Researcher: The target, a bacterial Rrf2 family transcriptional regulator, presents hydrophobic side chains interspersed with charged ones. A binder has to cover the oily surface without leaving polar groups stranded away from water.

The target sequence is: MQLSRKADYALRAVMHFAGLPKGQLASIGQVAKAQSIPREFLAKILKDLTWAGILVSFQGVTGGYRLARTAREITFLDVIEAMDGPITLNLCVESANCCEHYKNCKMRDFWIKEQDHFKKALSRANFGKYKAVLKDKSKK

The starting 66-residue minibinder is: SALERYRRLLRKYPGSPHAAFFEAVFRNTAENQRRDDKENGIPPDDGNSFLLEILMEVFEDMFKSQ

Structure prediction before any mutation:
Amino acid sequence: MQLSRKADYALRAVMHFAGLPKGQLASIGQVAKAQSIPREFLAKILKDLTWAGILVSFQGVTGGYRLARTAREITFLDVIEAMDGPITLNLCVESANCCEHYKNCKMRDFWIKEQDHFKKALSRANFGKYKAVLKDKSKK
Amino acid sequence: SALERYRRLLRKYPGSPHAAFFEAVFRNTAENQRRDDKENGIPPDDGNSFLLEILMEVFEDMFKSQ
């Protein structure tokens, strides 16, 4: 499944870590409370983000997680694909208005092109840059 | 709301070549999240989703570049 609630919560979690002072850890409980994410769901997400090399975990009573790379080095595409796997073209087949037999559908070429544009846009959106964009829009 | 912003974005860029793809992605994402919420006992969030807001920012940038 593509673009799931897991991906949504993962993006919230990484944005939270991106907002922490450099080197500061946050525990699962702190992130769950701050971002209103069910703790059990967040546990799976943090494990996957750590396995993907987006977070680093630290054991112990004062342990927690922090970004493994700078916020600018982590893209929205990185996080989405860590949760749901590579973005694929199957949206056309799964859409109510797409041709069932998309192998020969002229719409397939359109979806391929649009998917590439979308993936490129997600790969340009990083947690350093996008945090500033969201902040600016909220001021209006 | 995300739905309100989605509609506003479509009105702002009428005739965009990206519009059909954007509508498909938005609908699919919202449906996937509703399904996930139901399966995991997650309360409805009034259609608000950080992912959907991010998608709208990404798509607005795509709309502008065309």

Modeller: All structures and binding outcomes here are computed, not measured. Each candidate is made from and compared with the reference, the best design so far.

Researcher: What does D37E/D45Y/F50N do to the binder?

Modeller: It ranks far worse. Binder F50, in helix 3, rests against target L11, R12, M15 and L134; asparagine keeps only the backbone hydrogen bond to target D8. D37E loses a salt bridge to target R5, and Y45 finds no steady partner. Lost hydrophobic burial probably matters, though no mutation is isolated.

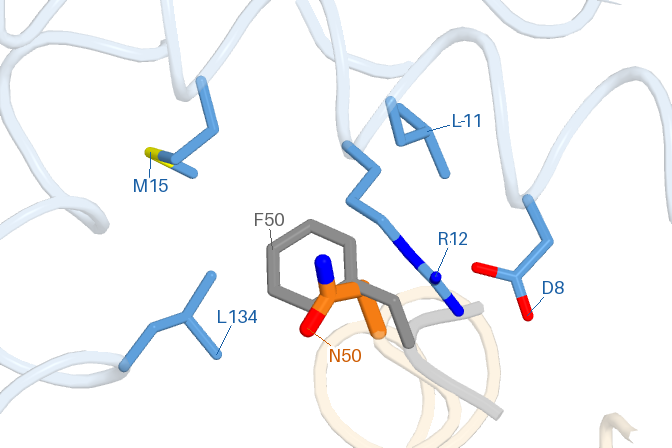
F50N, with the old side chain gray, the new one orange, and target D8, L11, R12, M15 and L134 blue. Dashes in these pictures mark polar contacts in a single prediction; a bond that most other predictions lack is treated as absent in the text.

Researcher: And S49E/M62Y?

Modeller: It is predicted to impair binding. Binder M62 lies across target H117, F118 and A121, whereas tyrosine reaches only H117, albeit with a hydrogen bond. Flexible methionine may fit better. The binder's loop residue E49 makes no lasting contact.

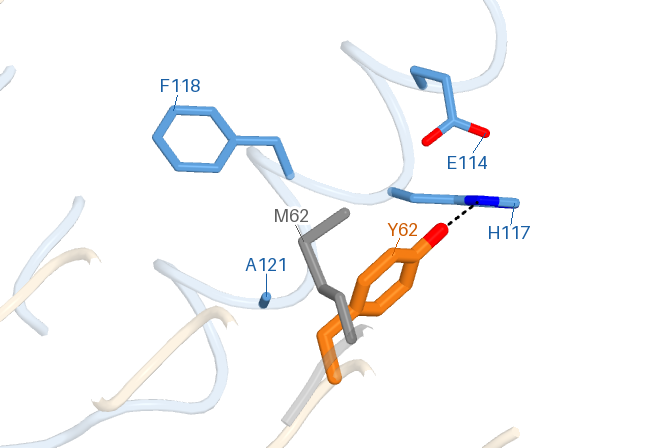
M62Y beside target E114, H117, F118 and A121.

Researcher: What about T29A alone?

Modeller: It ranks better and becomes the reference. This helix 2 position touches target L3 either way, while binder Q33 gains a hydrogen bond to target R5. Alanine's small size and preference for helices may help the segment settle.

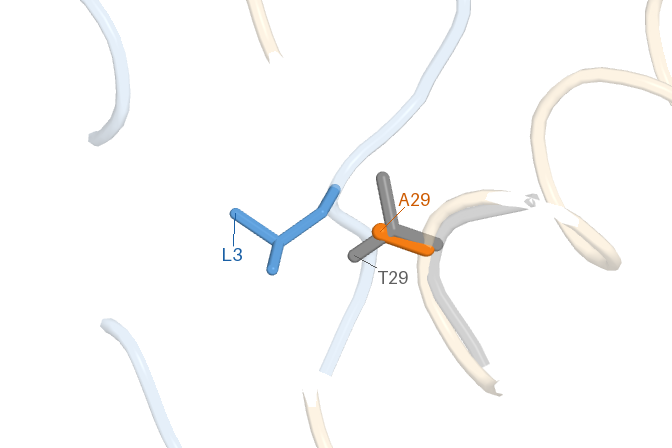
T29A beside target L3.

Researcher: How does F21L/I42L/S65R fare?

Modeller: It is computed to be favorable, and all three carry forward. Binder L21 keeps target W111, E114 and F118 but releases L91 and Q115. In the binder's loop, L42 retains target F41 and trades Y9 for R5 and P38. Binder R65 leans on target R124 despite their like charges, and binder D61 gains a salt bridge to that arginine. The credit cannot be divided.

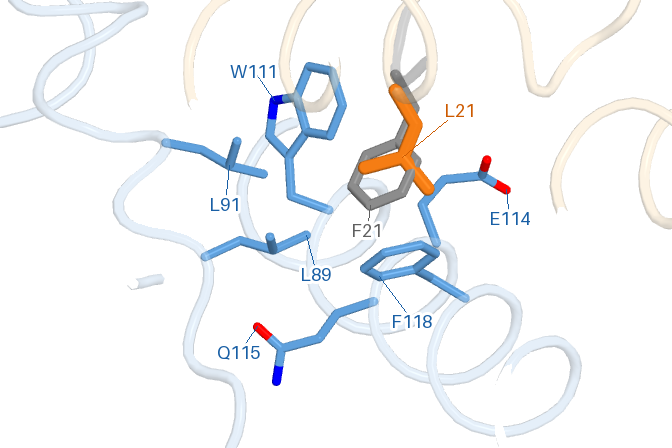
F21L among target L91, W111, E114, Q115 and F118.

Researcher: What happens with R5Y/L51F/M62Y?

Modeller: It ranks far worse, with no reliable placement on the target. In the reference, binder L51 fits against target L3, D8 and L11, M62 covers the target's F118 patch, and binder R5 sits near target K137. Aromatic bulk at 51 or 62 may crowd the interface, but that is conjecture.

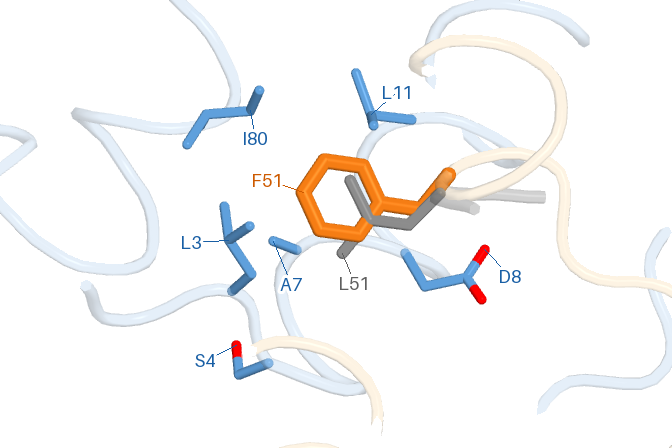
L51F with target L3, A7, D8, L11 and I80.

Researcher: And A29K/D61E?

Modeller: This is expected to be a much weaker binder. K29 still touches target L3, and E61 still pairs with target R124. However, hydrogen bonds from binder Q33 and D36 to target R5 and K6 disappear, suggesting that lysine disturbs this stretch of helix 2.

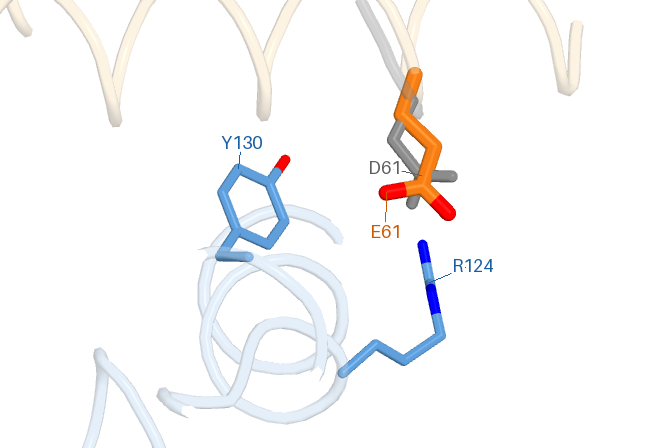
D61E beside target R124 and Y130.

Researcher: What of A20I/D45S/D61E?

Modeller: It is predicted to be deleterious. Binder position 20 keeps touching target W111, but D45S removes a salt bridge to target R5, and the acid at 61 switches from target R124 to K129. Poorer charge pairing is a plausible cause.

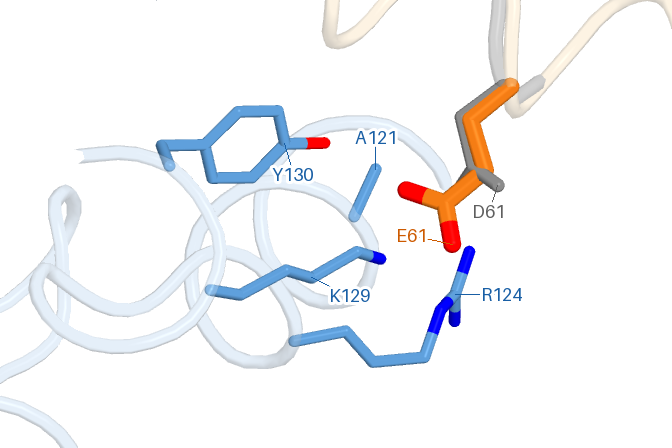
D61E with target A121, R124, K129 and Y130.

Researcher: How about R5Y/R65Q?

Modeller: It ranks worse. Removing the binder's arginines near target K137 and R124 might seem to relieve repulsion. Yet Y5 has no steady contact, Q65 only grazes target R124, and binder D61 loses its salt bridge there, which may outweigh any relief.

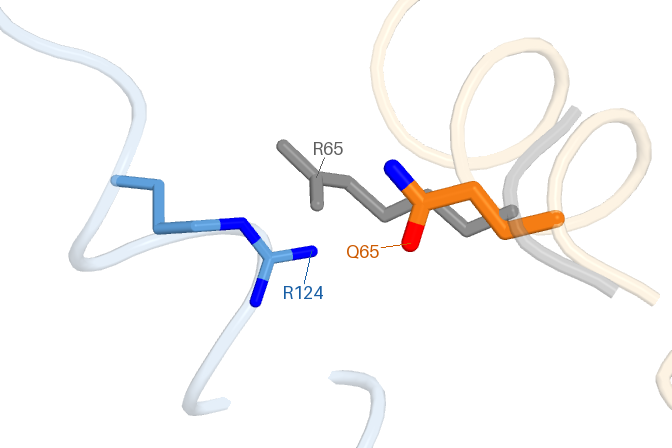
R65Q beside target R124.

Researcher: And N28R/Q33I?

Modeller: The pair is predicted to improve binding and joins the reference. Binder N28 has no steady partner, whereas the longer arginine hydrogen-bonds to the backbone of target L89. I33 stays against target S4 and R5 without glutamine's hydrogen bond, while binder N32 and D36 gain hydrogen bonds to target L3 and S4. Either mutation could be responsible.

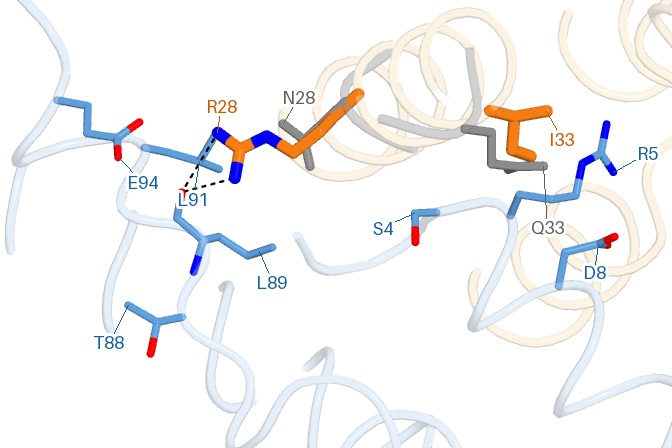
N28R and Q33I with target S4, R5, L89 and E94.

Researcher: What does R5Y/D37N give?

Modeller: It is computed to be unfavorable. Binder position 5 has no steady contact before or after. D37N reduces a salt bridge with target R5 to a hydrogen bond, and binder N32 and I33 lose their packing against target S4. The acid may anchor this segment.

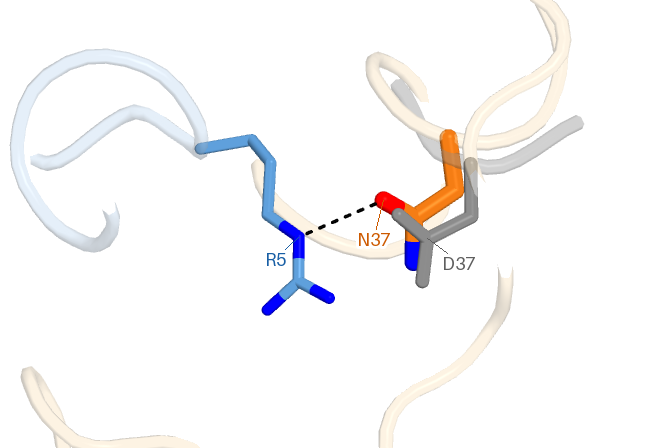
D37N beside target R5.

Researcher: And R5Y/D37N/I54V?

Modeller: That also ranks worse than the reference. The salt bridge from position 37 to target R5 is again missing, and I54V, in helix 3, keeps target F76 but loses L11. The other mutations rank worse without it, so valine need not be the cause.

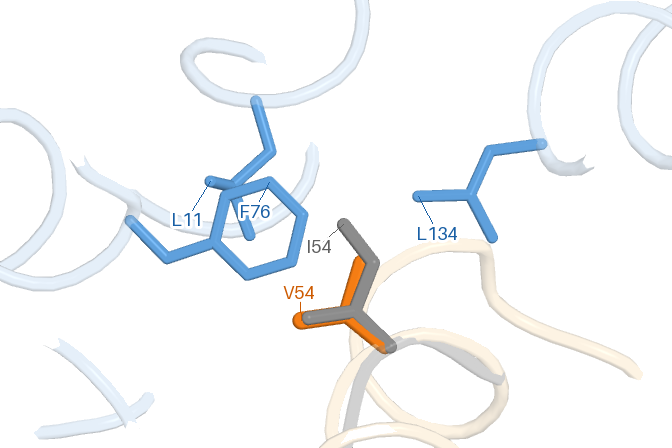
I54V with target L11, F76 and L134.

Researcher: How does A24F/I54V compare?

Modeller: It is predicted to be neutral, so the reference stands. F24 touches target L91 as alanine does, and V54 retains target L11 and F76. Binder R28 loses its hydrogen bond to target L89, without an evident net cost.

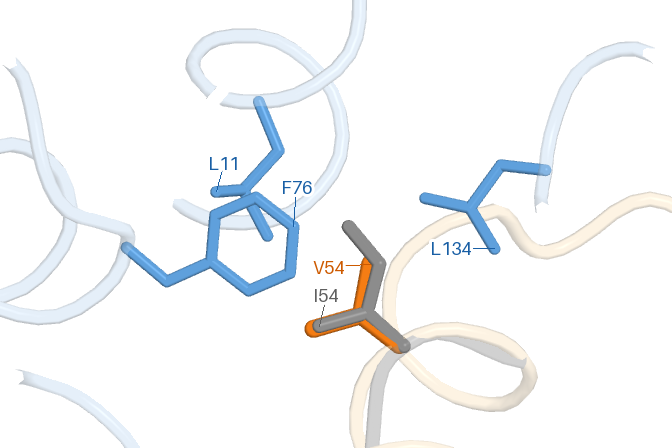
I54V near target L11, F76 and L134.

Researcher: What about V25A/R28E?

Modeller: A weaker binder is expected. V25A gives up packing against target F118. E28 hydrogen-bonds to the target backbone at N90 instead of L89, and binder N32, I33 and D36 lose contacts with target S4. Either the lost packing or the charge reversal could contribute.

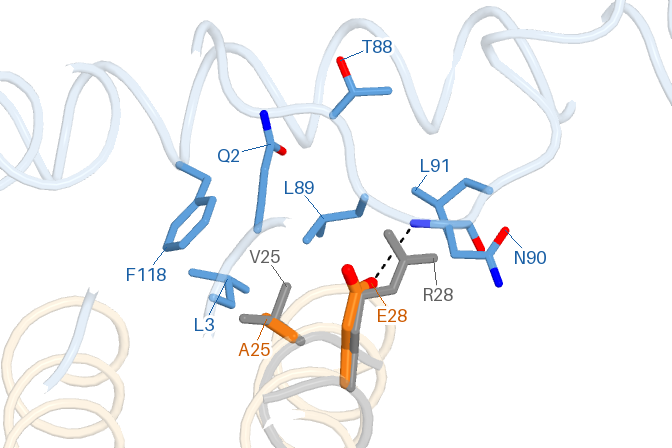
V25A and R28E with target L3, L89, N90 and F118.

Researcher: And N40Y/I54V?

Modeller: This candidate is predicted to be beneficial, and both mutations are kept. At the end of helix 2, N40 only brushes target F41, whereas tyrosine packs against it. V54 preserves contact with target L11 and F76. The aromatic contact is an appealing explanation, though N40Y is never assessed alone.

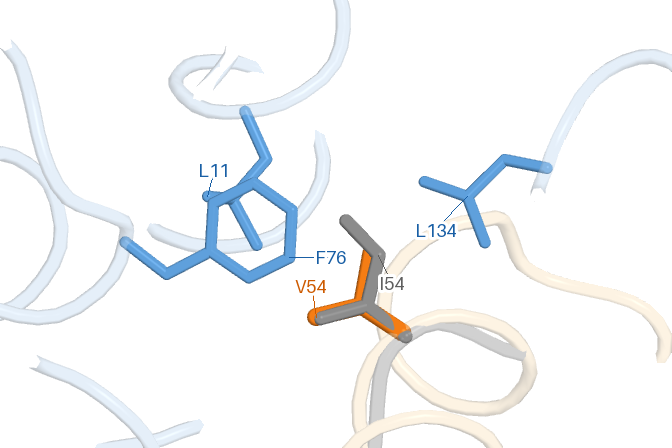
I54V beside target L11, F76 and L134.

Researcher: What comes of L51K/M62W?

Modeller: It is computed to be highly unfavorable, and no trustworthy bound arrangement emerges. Binder L51 nestles against target L3 and D8, and M62 against target H117, F118 and A121. Burying lysine could be costly even near an acid, and tryptophan may be too large.

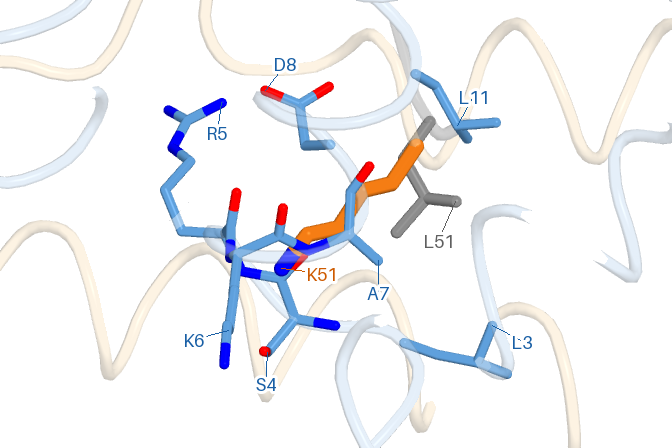
L51K laid onto the reference pose, with target L3, S4, D8 and L11.

Researcher: And A29E/N32M?

Modeller: It ranks far worse. Binder N32 hydrogen-bonds to the backbone of target Q2 and L3 and touches M1 and S4. Methionine lacks that amide and merely skims S4. E29 gains a hydrogen bond to target S4, apparently too little compensation, and its size may itself be a burden.

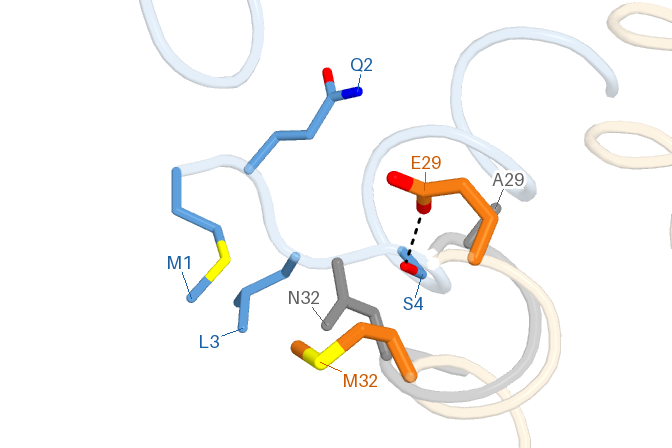
A29E and N32M with target M1, Q2, L3 and S4.

Researcher: Which design is best overall?

Modeller: The one carrying F21L/N28R/T29A/Q33I/N40Y/I42L/I54V/S65R. It ranks far better than the start, with a confidently predicted interface.

Its sequence is: SALERYRRLLRKYPGSPHAALFEAVFRRAAENIRRDDKEYGLPPDDGNSFLLEVLMEVFEDMFKRQ

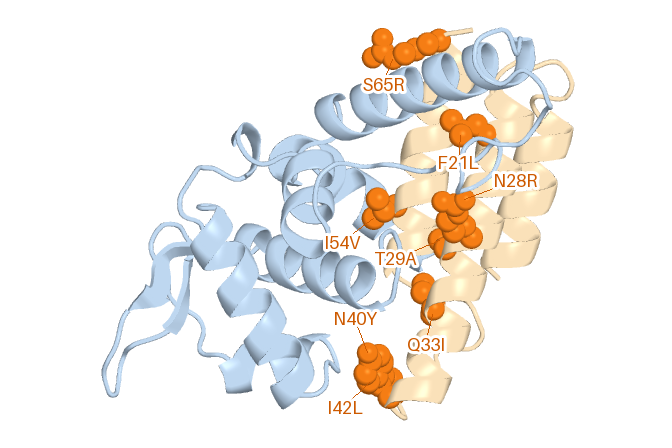
The final complex, with the target pale blue, the binder pale orange, and side chains that differ from the start as orange spheres.

Researcher: So what does this target want from a binder?

Modeller: The predictions favor a hydrophobic face on helix 3. Binder F50, L51 and V54 cover the region around target L3, L11 and F76, while L55, V58, F59 and M62, joined by L21 from helix 2, surround target F118.

Around that face, they favor specific polar partners: binder N32 and R28 for the target's backbone, D36 for target S4, acids at 37 and 45 for target R5, and D61, with R65 alongside, for target R124. They also favor alanine at 29 and, tentatively, an aromatic at 40 against target F41.

They disfavor candidates that put polar residues at 50 or 51, aromatics at 51 or 62, or long charged residues at 29, or that replace N32 or D37. Only T29A is assessed as a single mutation, so the other preferences are inferred from combinations.